# Reading a minibinder's interface with a lasso peptide B2 protein

The starting design is a helical minibinder of 76 residues, set against the lasso peptide biosynthesis B2 protein from Lentisphaerota, or possibly one domain of it.

Target: MNKLLKIPGKIKRADKVFLAETLLWLFTSRLMIWFLPFKAIKPFLGEHMKNSALTDRKTLSQLRKTRNYVLKIGKFVPWKCTCYVDAITAKQLLKRRKIQTTLYFGVGKDDKKKLIAHAWLQCGDIIVTGGDCRHNYKEVSYYT

Starting design: SVKELFKKLLKALEDDDEDAVVDVMRKLRNSDDDKAWDIYDSFIDFLFKAASKGGKFSKKEILDLFLHNIDIVFDD

Folding the sequences together gives this model.
């Protein structure tokens, strides 16, 4: 029953709060995508066509923590965590920590030369979510 | 014109031409016309939905994009 929600290893109290926030935002992002038009989601993305920058080493540590939690917990939850769910989740977690990020929407081609869409999250040049899929994509729009 | 940009966007989707998509979206974004912003936003919604479903563009979704902006195709 609870095996889908098991998280390996030792978890400190502050990490338990971050785990709960990650679960909440993975779920909320899935619901938002299911029920809301893009116009309603735009306020959660931030300012259109603004850039972000990496500020210090403390920020880098938080980016890595966020990446790891979103990816690992996303594998345990019973709903699909697509690139967009992951990117919105990570953006909200980092926003609460006063870390500015940029969510990109882009297009590229798959193995069959067919057009495909992708979303990914960066802080400056550091990729937080969606990195493997970003390789062949051209950005169309972004929000910071 | 915004009508021609929208037609170019639809053709780029049909031809699987990502460079054309990027180019048209840049031009729509830089236009002063409110209709250009409506198409821009509707296409970002389209990308959002596609990315949430694994990234592929279905024929139904492309038709919905056209129908949502059909007034621009037939407007003077």
């Amino acid at each position: 029953m609870n095996k889908l929600l098991k998280i390996p290893g030792k978890i400190k109290r502050a990490d338990k709060v971050f785990l709960a926030e990650t679960l909440l935002w993975l779920f909320t992002s899935r619901l938002m995508i299911w029920f809301l038009p893009f116009k309603a989601i735009k306020p959660f993305l931030g300012e259109h066509m603004k850039n972000s920058a990496l500020t210090d080493r403390k920020t880098l540590s938080q980016l890595r923590k966020t990446r790891n939690y979103v990816l690992k917990i996303g594998k345990f939850v019973p709903w699909k965590c697509t690139c967009y769910v992951d990117a919105i989740t990570a953006k909200q977690l980092l926003k609460r920590r006063k870390i500015q990020t940029t969510l990109y929407f882009g297009v590229g081609k798959d193995d069959k030369k067919k057009l495909i869409a992708h979303a990914w999250l960066q802080c400056g040049d550091i990729i937080v979510t969606g990195g493997d899929c970003r390789h062949n994509y051209k950005e169309v729009s972004y929000y910071t | 014109s915004v009508k021609e940009l929208f037609k170019k966007l639809l053709k780029a989707l049909e031809d699987d031409d990502e460079d054309a998509v990027v180019d048209v979206m840049r031009k729509l974004r830089n236009s002063d016309d409110d209709k250009a912003w409506d198409i821009y936003d509707s296409f970002i919604d389209f990308l959002f939905k596609a990315a949430s479903k694994g990234g592929k563009f279905s024929k139904k979704e492309i038709l919905d994009l056209f129908l949502h902006n059909i007034d621009i195709v037939f407007d003077d």

Every structure and binding outcome here is a computer prediction, not a measurement.

The binder's helix 3 lays I44, L47 and F48 across a hydrophobic surface that includes the target's F38, Y84, F105 and V140. Helix 2 and the loop before it bring the acidic D16, E18 and D19 to the target's K114, K109 and K138. After helix 3, binder G55 makes a backbone hydrogen bond with target A117.

Each step mutates the working design, the best so far, and is compared with it.

## Step 1: D41->E + A51->Y

Q: How would a binder carrying D41->E + A51->Y fare?

A: Likely on par with the working design, so neither is kept. In helix 3, E41 preserves the salt bridge to target K42. A51 rests against the target's A117 and H118, whereas the much larger tyrosine only grazes A117.

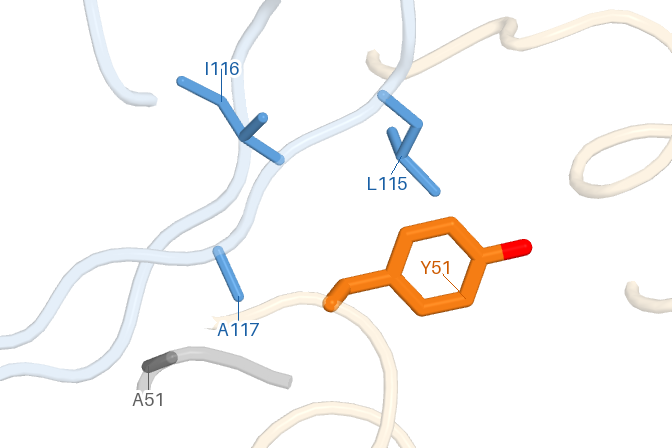
A51->Y near target L115, I116 and A117, with the old binder laid onto the new pose, the old side chain gray, the new one orange and target residues blue. Each close-up shows one of several predicted models, with close polar atoms joined by dashes; only those that persist from model to model count as bonds in the text.

## Step 2: Y40->A

Q: Does Y40->A strengthen or weaken the complex?

A: Neither, by prediction, and Y40 stays. Alanine gives up this helix 3 tyrosine's hydrogen bonds to the target's H48 and S141. Binder F43 gains contact with target V140, which may compensate.

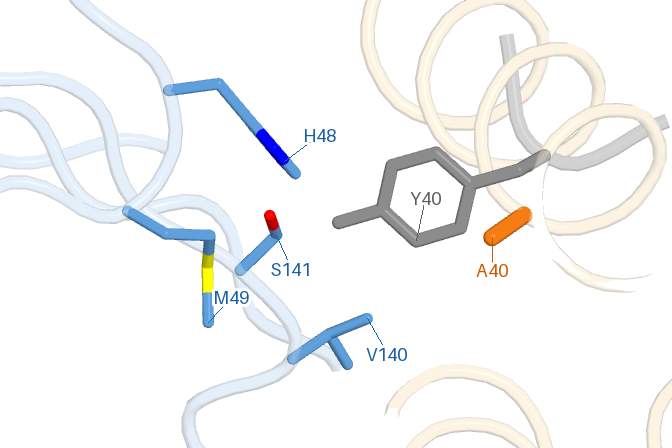
Y40->A beside target H48, M49, V140 and S141.

## Step 3: D16->G + L28->I + L65->I

Q: Is D16->G + L28->I + L65->I harmful or helpful?

A: Predicted to be harmful, so the set is dropped. Glycine retains the loop's backbone hydrogen bond to target K109 but loses the salt bridge to K114 and the bond to L115's backbone. That is the likeliest cause, although positions 28 and 65, away from the interface, could affect the fold.

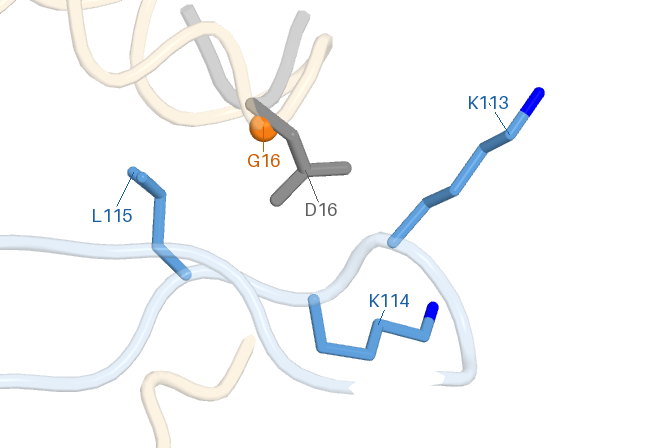
D16->G beside target K113, K114 and L115.

## Step 4: D16->R + D41->L + A50->K

Q: Which way does binding move with D16->R + D41->L + A50->K?

A: Sharply downward in the model, and all are discarded. The variant cannot be placed reliably, so its contacts are unknown. Removing the acidic partners of target K114 and K42 while adding positive charge plausibly suits this lysine-rich surface poorly.

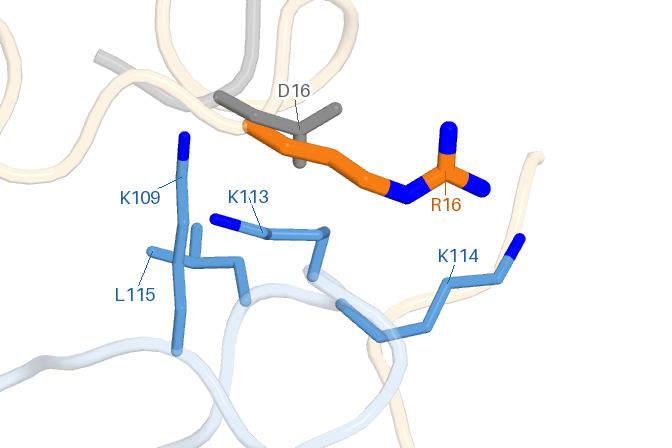
D16->R near target K109, K113, K114 and L115.

## Step 5: S52->E

Q: What happens to binding with S52->E?

A: It likely goes up, and E52 joins the working design. The helix 3 serine only skims the target's R30, I33, T82 and Y84. Glutamate reaches farther, forming a salt bridge with R30 and a hydrogen bond with T82 while lying against I33. Both its length and its charge appear useful.

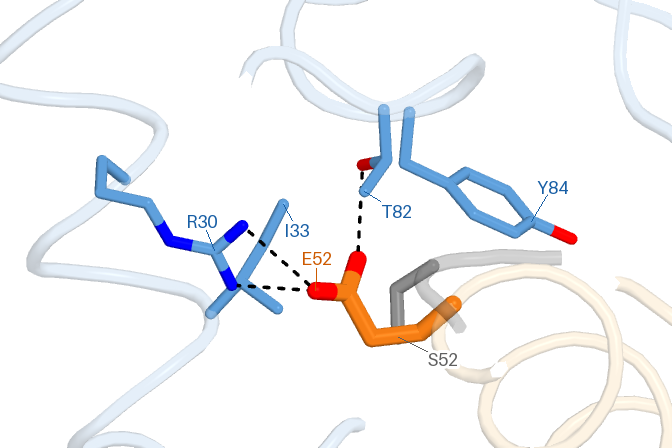
S52->E among target R30, I33, T82 and Y84.

## Step 6: A50->V + K53->H

Q: How would A50->V + K53->H compare with the working design?

A: Probably about level, so neither is adopted. Valine turns a glancing touch on target A117 into firmer contact, without evident benefit. Position 53, also in helix 3, stays clear of the target either way.

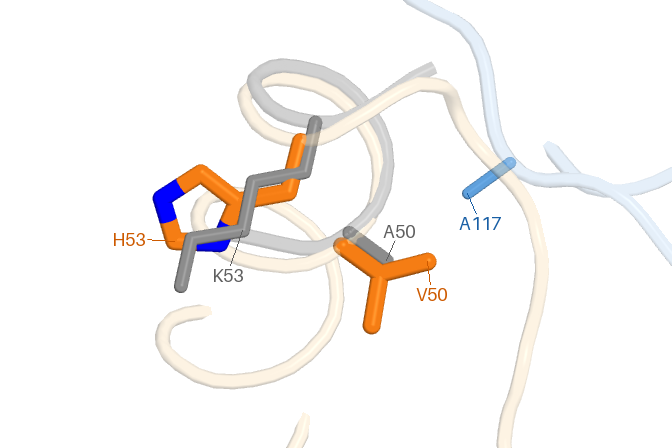
A50->V and K53->H, with target A117.

## Step 7: M25->Y + A51->S + E52->L

Q: Does M25->Y + A51->S + E52->L strengthen or weaken the complex?

A: It is predicted to weaken it greatly and is rejected. Leucine still meets target I33 but cannot bond with R30 or T82. S51 keeps target Y84 and loses A117, while Y25 in helix 2 meets V140 as methionine does. Losing the glutamate probably matters, though its share is not isolated.

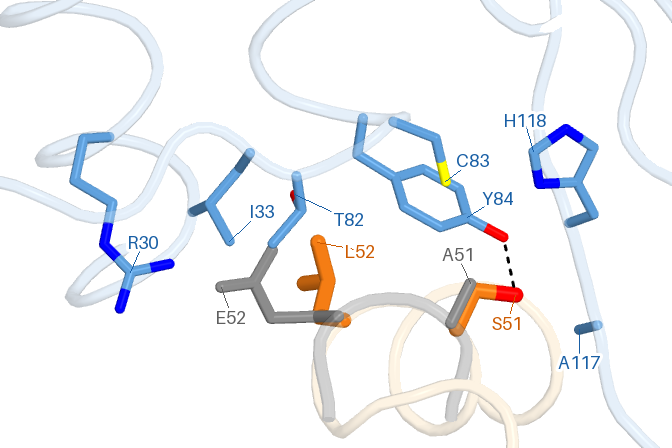
E52->L and A51->S near target R30, I33, T82, Y84 and A117.

## Step 8: R29->Y + L47->G + G55->S

Q: Is R29->Y + L47->G + G55->S harmful or helpful?

A: Roughly neutral in the model, and nothing is carried forward. Glycine surrenders leucine's packing against target F105 and V140. Y29 trades a hydrogen bond to V140's backbone for contact with target H48. S55 adds contact with target I116 and further hydrogen bonding to A117, so gains may offset losses.

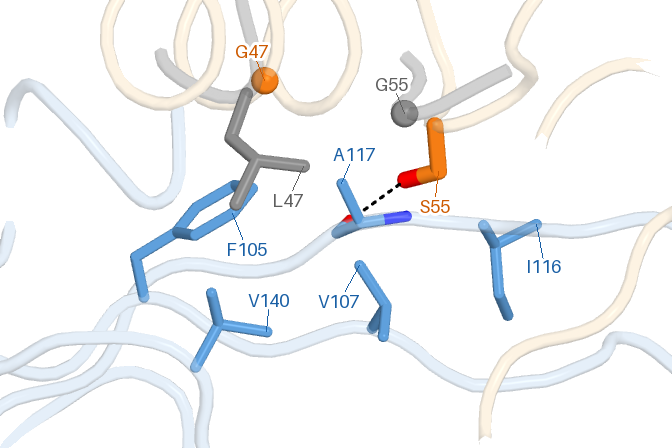
G55->S and L47->G near target F105, I116, A117 and V140.

## Step 9: V21->I + I44->W + D45->N

Q: In which direction does V21->I + I44->W + D45->N shift binding?

A: Predicted binding falls steeply, and the set is abandoned. I21 shifts from target V107 to L115, and N45 loosens its contact with F38. W44 adds contact with target V140 and a hydrogen bond to S141, but binder F48 loses target F105. The large ring may disturb how helix 3 sits.

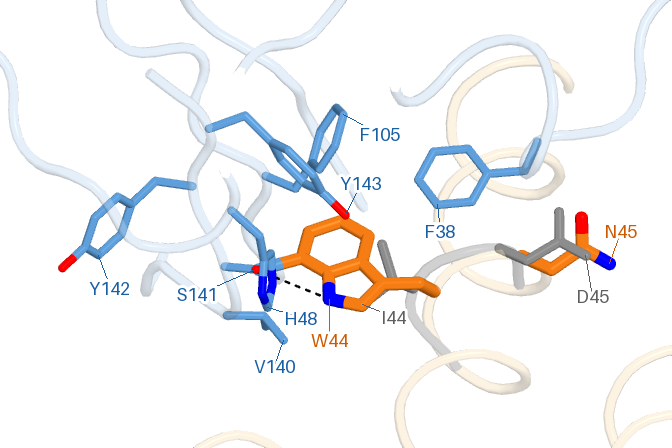
I44->W and D45->N near target F38, F105, V140 and S141.

## Step 10: D17->I + E18->W + R29->Q

Q: What becomes of binding with D17->I + E18->W + R29->Q?

A: It likely drops a long way, so none is kept. W18 spreads over more of the target, including L115 and Y137, but forfeits the salt bridge to K109. Q29 loses the hydrogen bond to target V140, and loop position 17 still just brushes L115. Broader contact seems not to repay the lost polar pairings and negative charge.

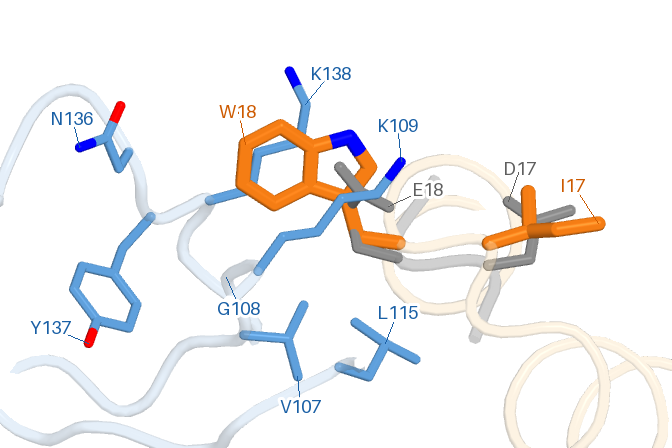
E18->W and D17->I near target V107, K109, L115, Y137 and K138.

## Step 11: D16->E + L47->N + E52->R

Q: How would the binder fare with D16->E + L47->N + E52->R?

A: Likely far worse, leaving the working design unchanged. E16 reproduces the aspartate's contacts. N47 exchanges packing against target F105 and V140 for a hydrogen bond to G106's backbone. R52 bonds to target I33's backbone but loses R30 and T82, and may be repelled by R30.

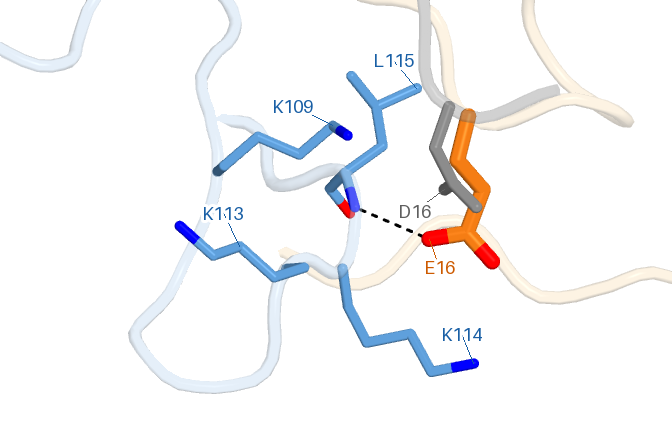
D16->E beside target K109, K114 and L115.

## Step 12: D45->Q + A50->V + A51->I

Q: Does D45->Q + A50->V + A51->I strengthen or weaken the complex?

A: It is expected to strengthen it, and all three enter the working design. Isoleucine extends position 51's contacts from target Y84 and A117 to H118 and A119. Q45 still lies against target F38, and V50 only grazes A117. Better filling around position 51 is a plausible cause, though the mutations are not separated.

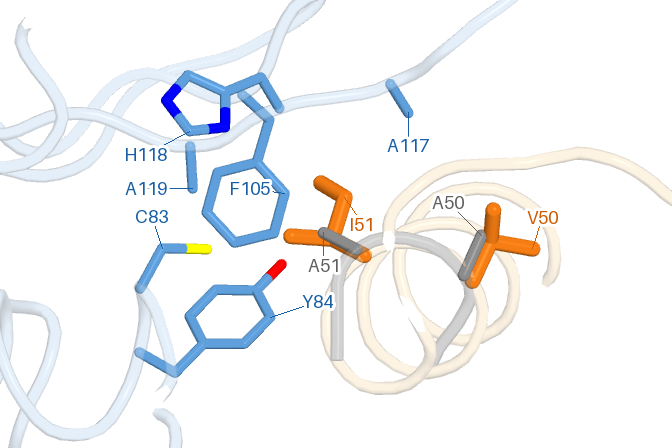
A51->I and A50->V near target Y84, A117, H118 and A119.

## Step 13: D16->E

Q: Is D16->E alone harmful or helpful?

A: Neither, as modelled, so D16 remains. The longer acid holds the same links to target K114 and L115, and the backbone bond to K109 returns. This suggests that positions 47 and 52 account for the loss in step 11.

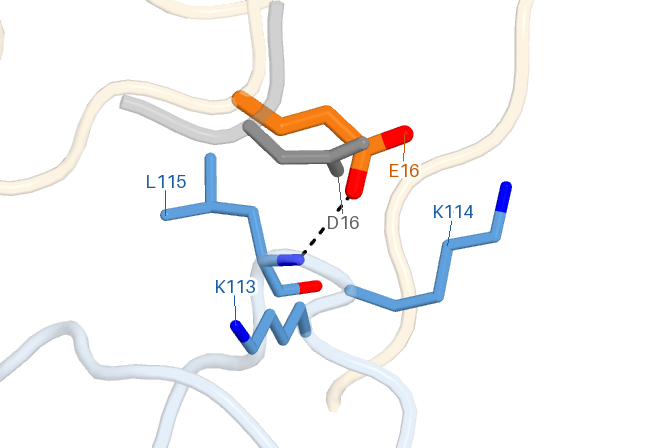
D16->E beside target K113, K114 and L115.

## Step 14: Y40->H + K59->D

Q: Which way does binding go with Y40->H + K59->D?

A: No clear change is predicted, and neither is retained. Histidine keeps the hydrogen bond to target S141 but lets go of H48. Position 59 in helix 4 does not engage the target. As in step 2, the tyrosine looks replaceable.

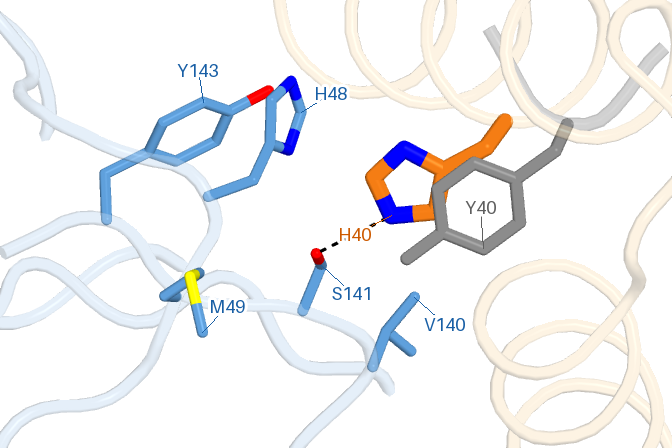
Y40->H near target H48, V140 and S141.

## Step 15: L47->E + E52->M

Q: What happens to binding with L47->E + E52->M?

A: It likely falls sharply, and both are dropped. Methionine keeps contact with target I33 and Y84 but loses the bonds to R30 and T82. E47 hydrogen-bonds to target G106's backbone, yet puts a charge beside F105, where shedding water may be costly.

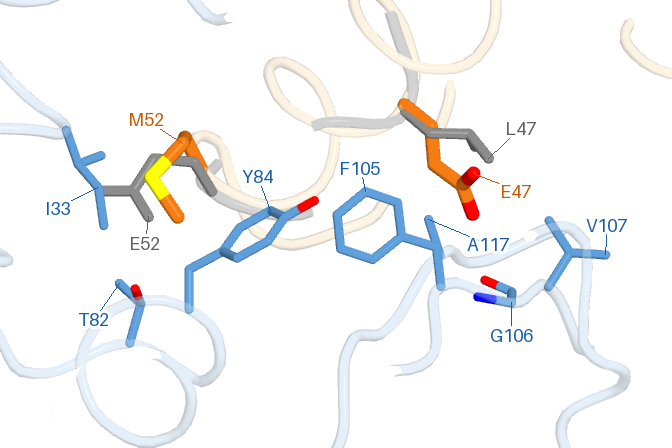
L47->E and E52->M near target I33, T82, Y84, F105 and G106.

## Step 16: V22->F + I51->S

Q: How would V22->F + I51->S do against the working design?

A: Probably worse, so it is set aside. F22 in helix 2 gains firmer contact with target K138. Serine keeps Y84 but withdraws from the target's A117, H118 and A119, consistent with a benefit from isoleucine filling that space.

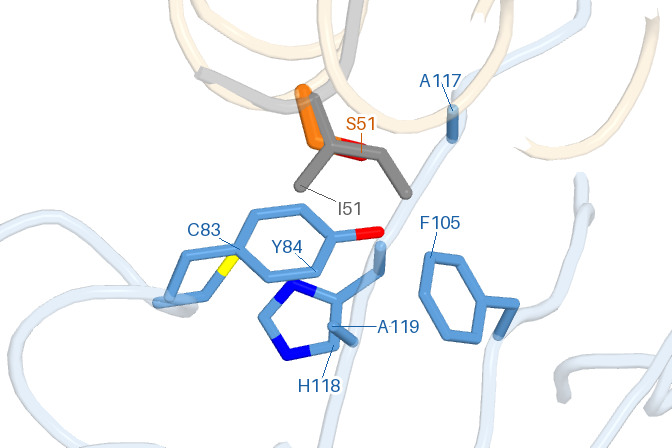
I51->S near target Y84, A117, H118 and A119.

## Step 17: F48->T + F74->L

Q: Does F48->T + F74->L strengthen or weaken the complex?

A: The prediction is a stronger complex, and both join the working design. Threonine keeps the target's F38, Y84 and F105 while losing I41, and binder V50 settles against target A117. Position 74 in helix 4 is off the interface. The contacts do not readily explain the gain.

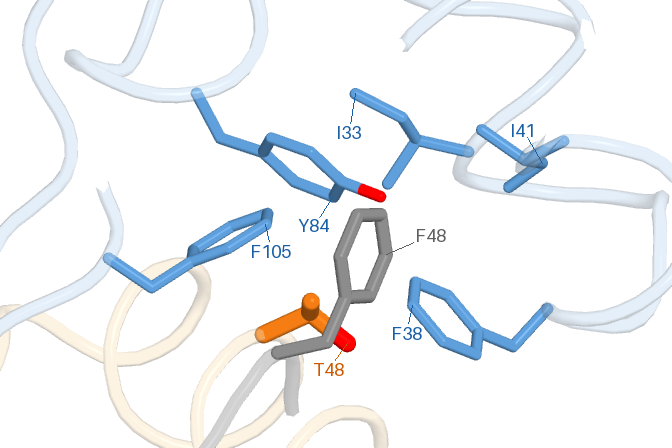
F48->T among target F38, I41, Y84 and F105.

## Step 18: D17->H + V50->I + I51->Y

Q: Is D17->H + V50->I + I51->Y harmful or helpful?

A: Likely harmful, and none is adopted. H17 leaves target L115, while I50 still meets A117. Y51 adds target C83, Y84 and a hydrogen bond to H118's backbone, but binder T48 loses F105 and E52 loses packing with T82 and Y84. Tyrosine, no help in step 1 either, may crowd its neighbors here.

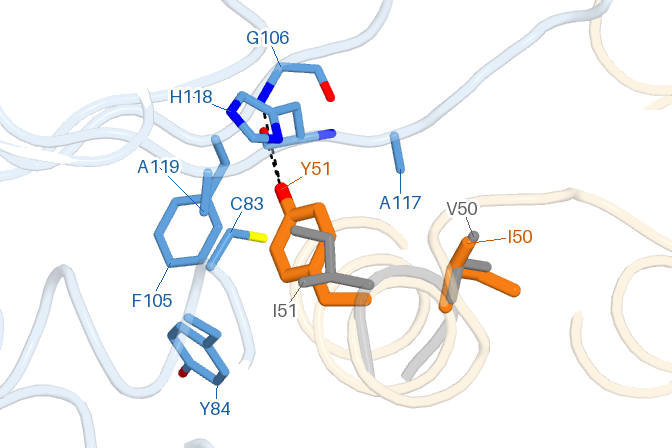
I51->Y and V50->I near target C83, Y84, F105, A117 and H118.

## Step 19: E18->K + I44->Q + L47->K

Q: In which direction does binding move with E18->K + I44->Q + L47->K?

A: Far downward by prediction, so the working design stands. No trustworthy bound arrangement emerges. K18 would face the target's K109 and K138, while Q44 and K47 would bring polar groups to F38, F105 and V140. Repulsion and lost hydrophobic packing could both contribute.

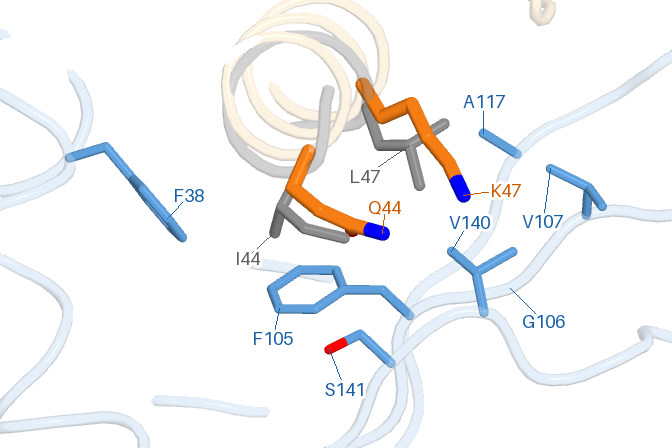
I44->Q and L47->K near target F38, F105 and V140, with the variant laid onto the earlier design's pose.

## The resulting design

The best design, from step 17, carries D45->Q + F48->T + A50->V + A51->I + S52->E + F74->L. It is predicted to bind far better than the start, with a confidently modelled interface.

Final design: SVKELFKKLLKALEDDDEDAVVDVMRKLRNSDDDKAWDIYDSFIQFLTKVIEKGGKFSKKEILDLFLHNIDIVLDD

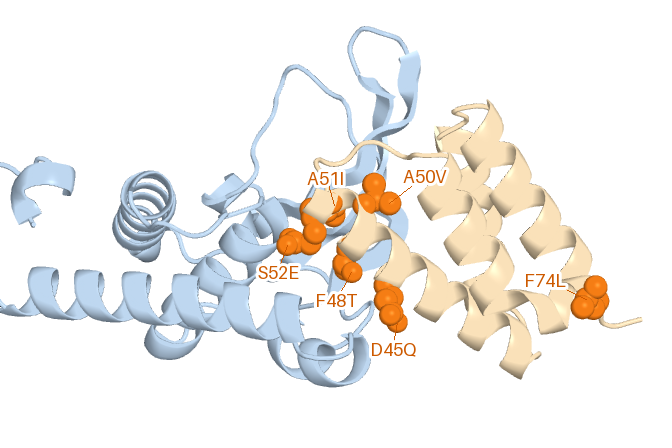
The whole final complex, with the target pale blue, the binder pale orange and side chains that differ from the start as orange spheres.

## What this target wants

The predictions favor a hydrophobic face on helix 3 with acidic residues at its edges. The clearest gain is glutamate at binder position 52, pairing with target R30 and T82. They also favor either acid at 16 for target K114, and keeping E18 near K109.

Between these anchors, the favored design has isoleucine at 44 against target F38 and F105, leucine at 47 against V140, and isoleucine at 51 against A117 through A119. Position 48 can be as small as threonine, at least alongside L74. Position 40 tolerates alanine or histidine.

The predictions discourage replacing E52, putting positive charge at 16 or 18, and tryptophan at 18 or 44. They also disfavor polar side chains at 44 or 47, although one variant tolerates glycine at 47, and serine or tyrosine in place of I51. These cautions come from combined mutations, so each is an inference.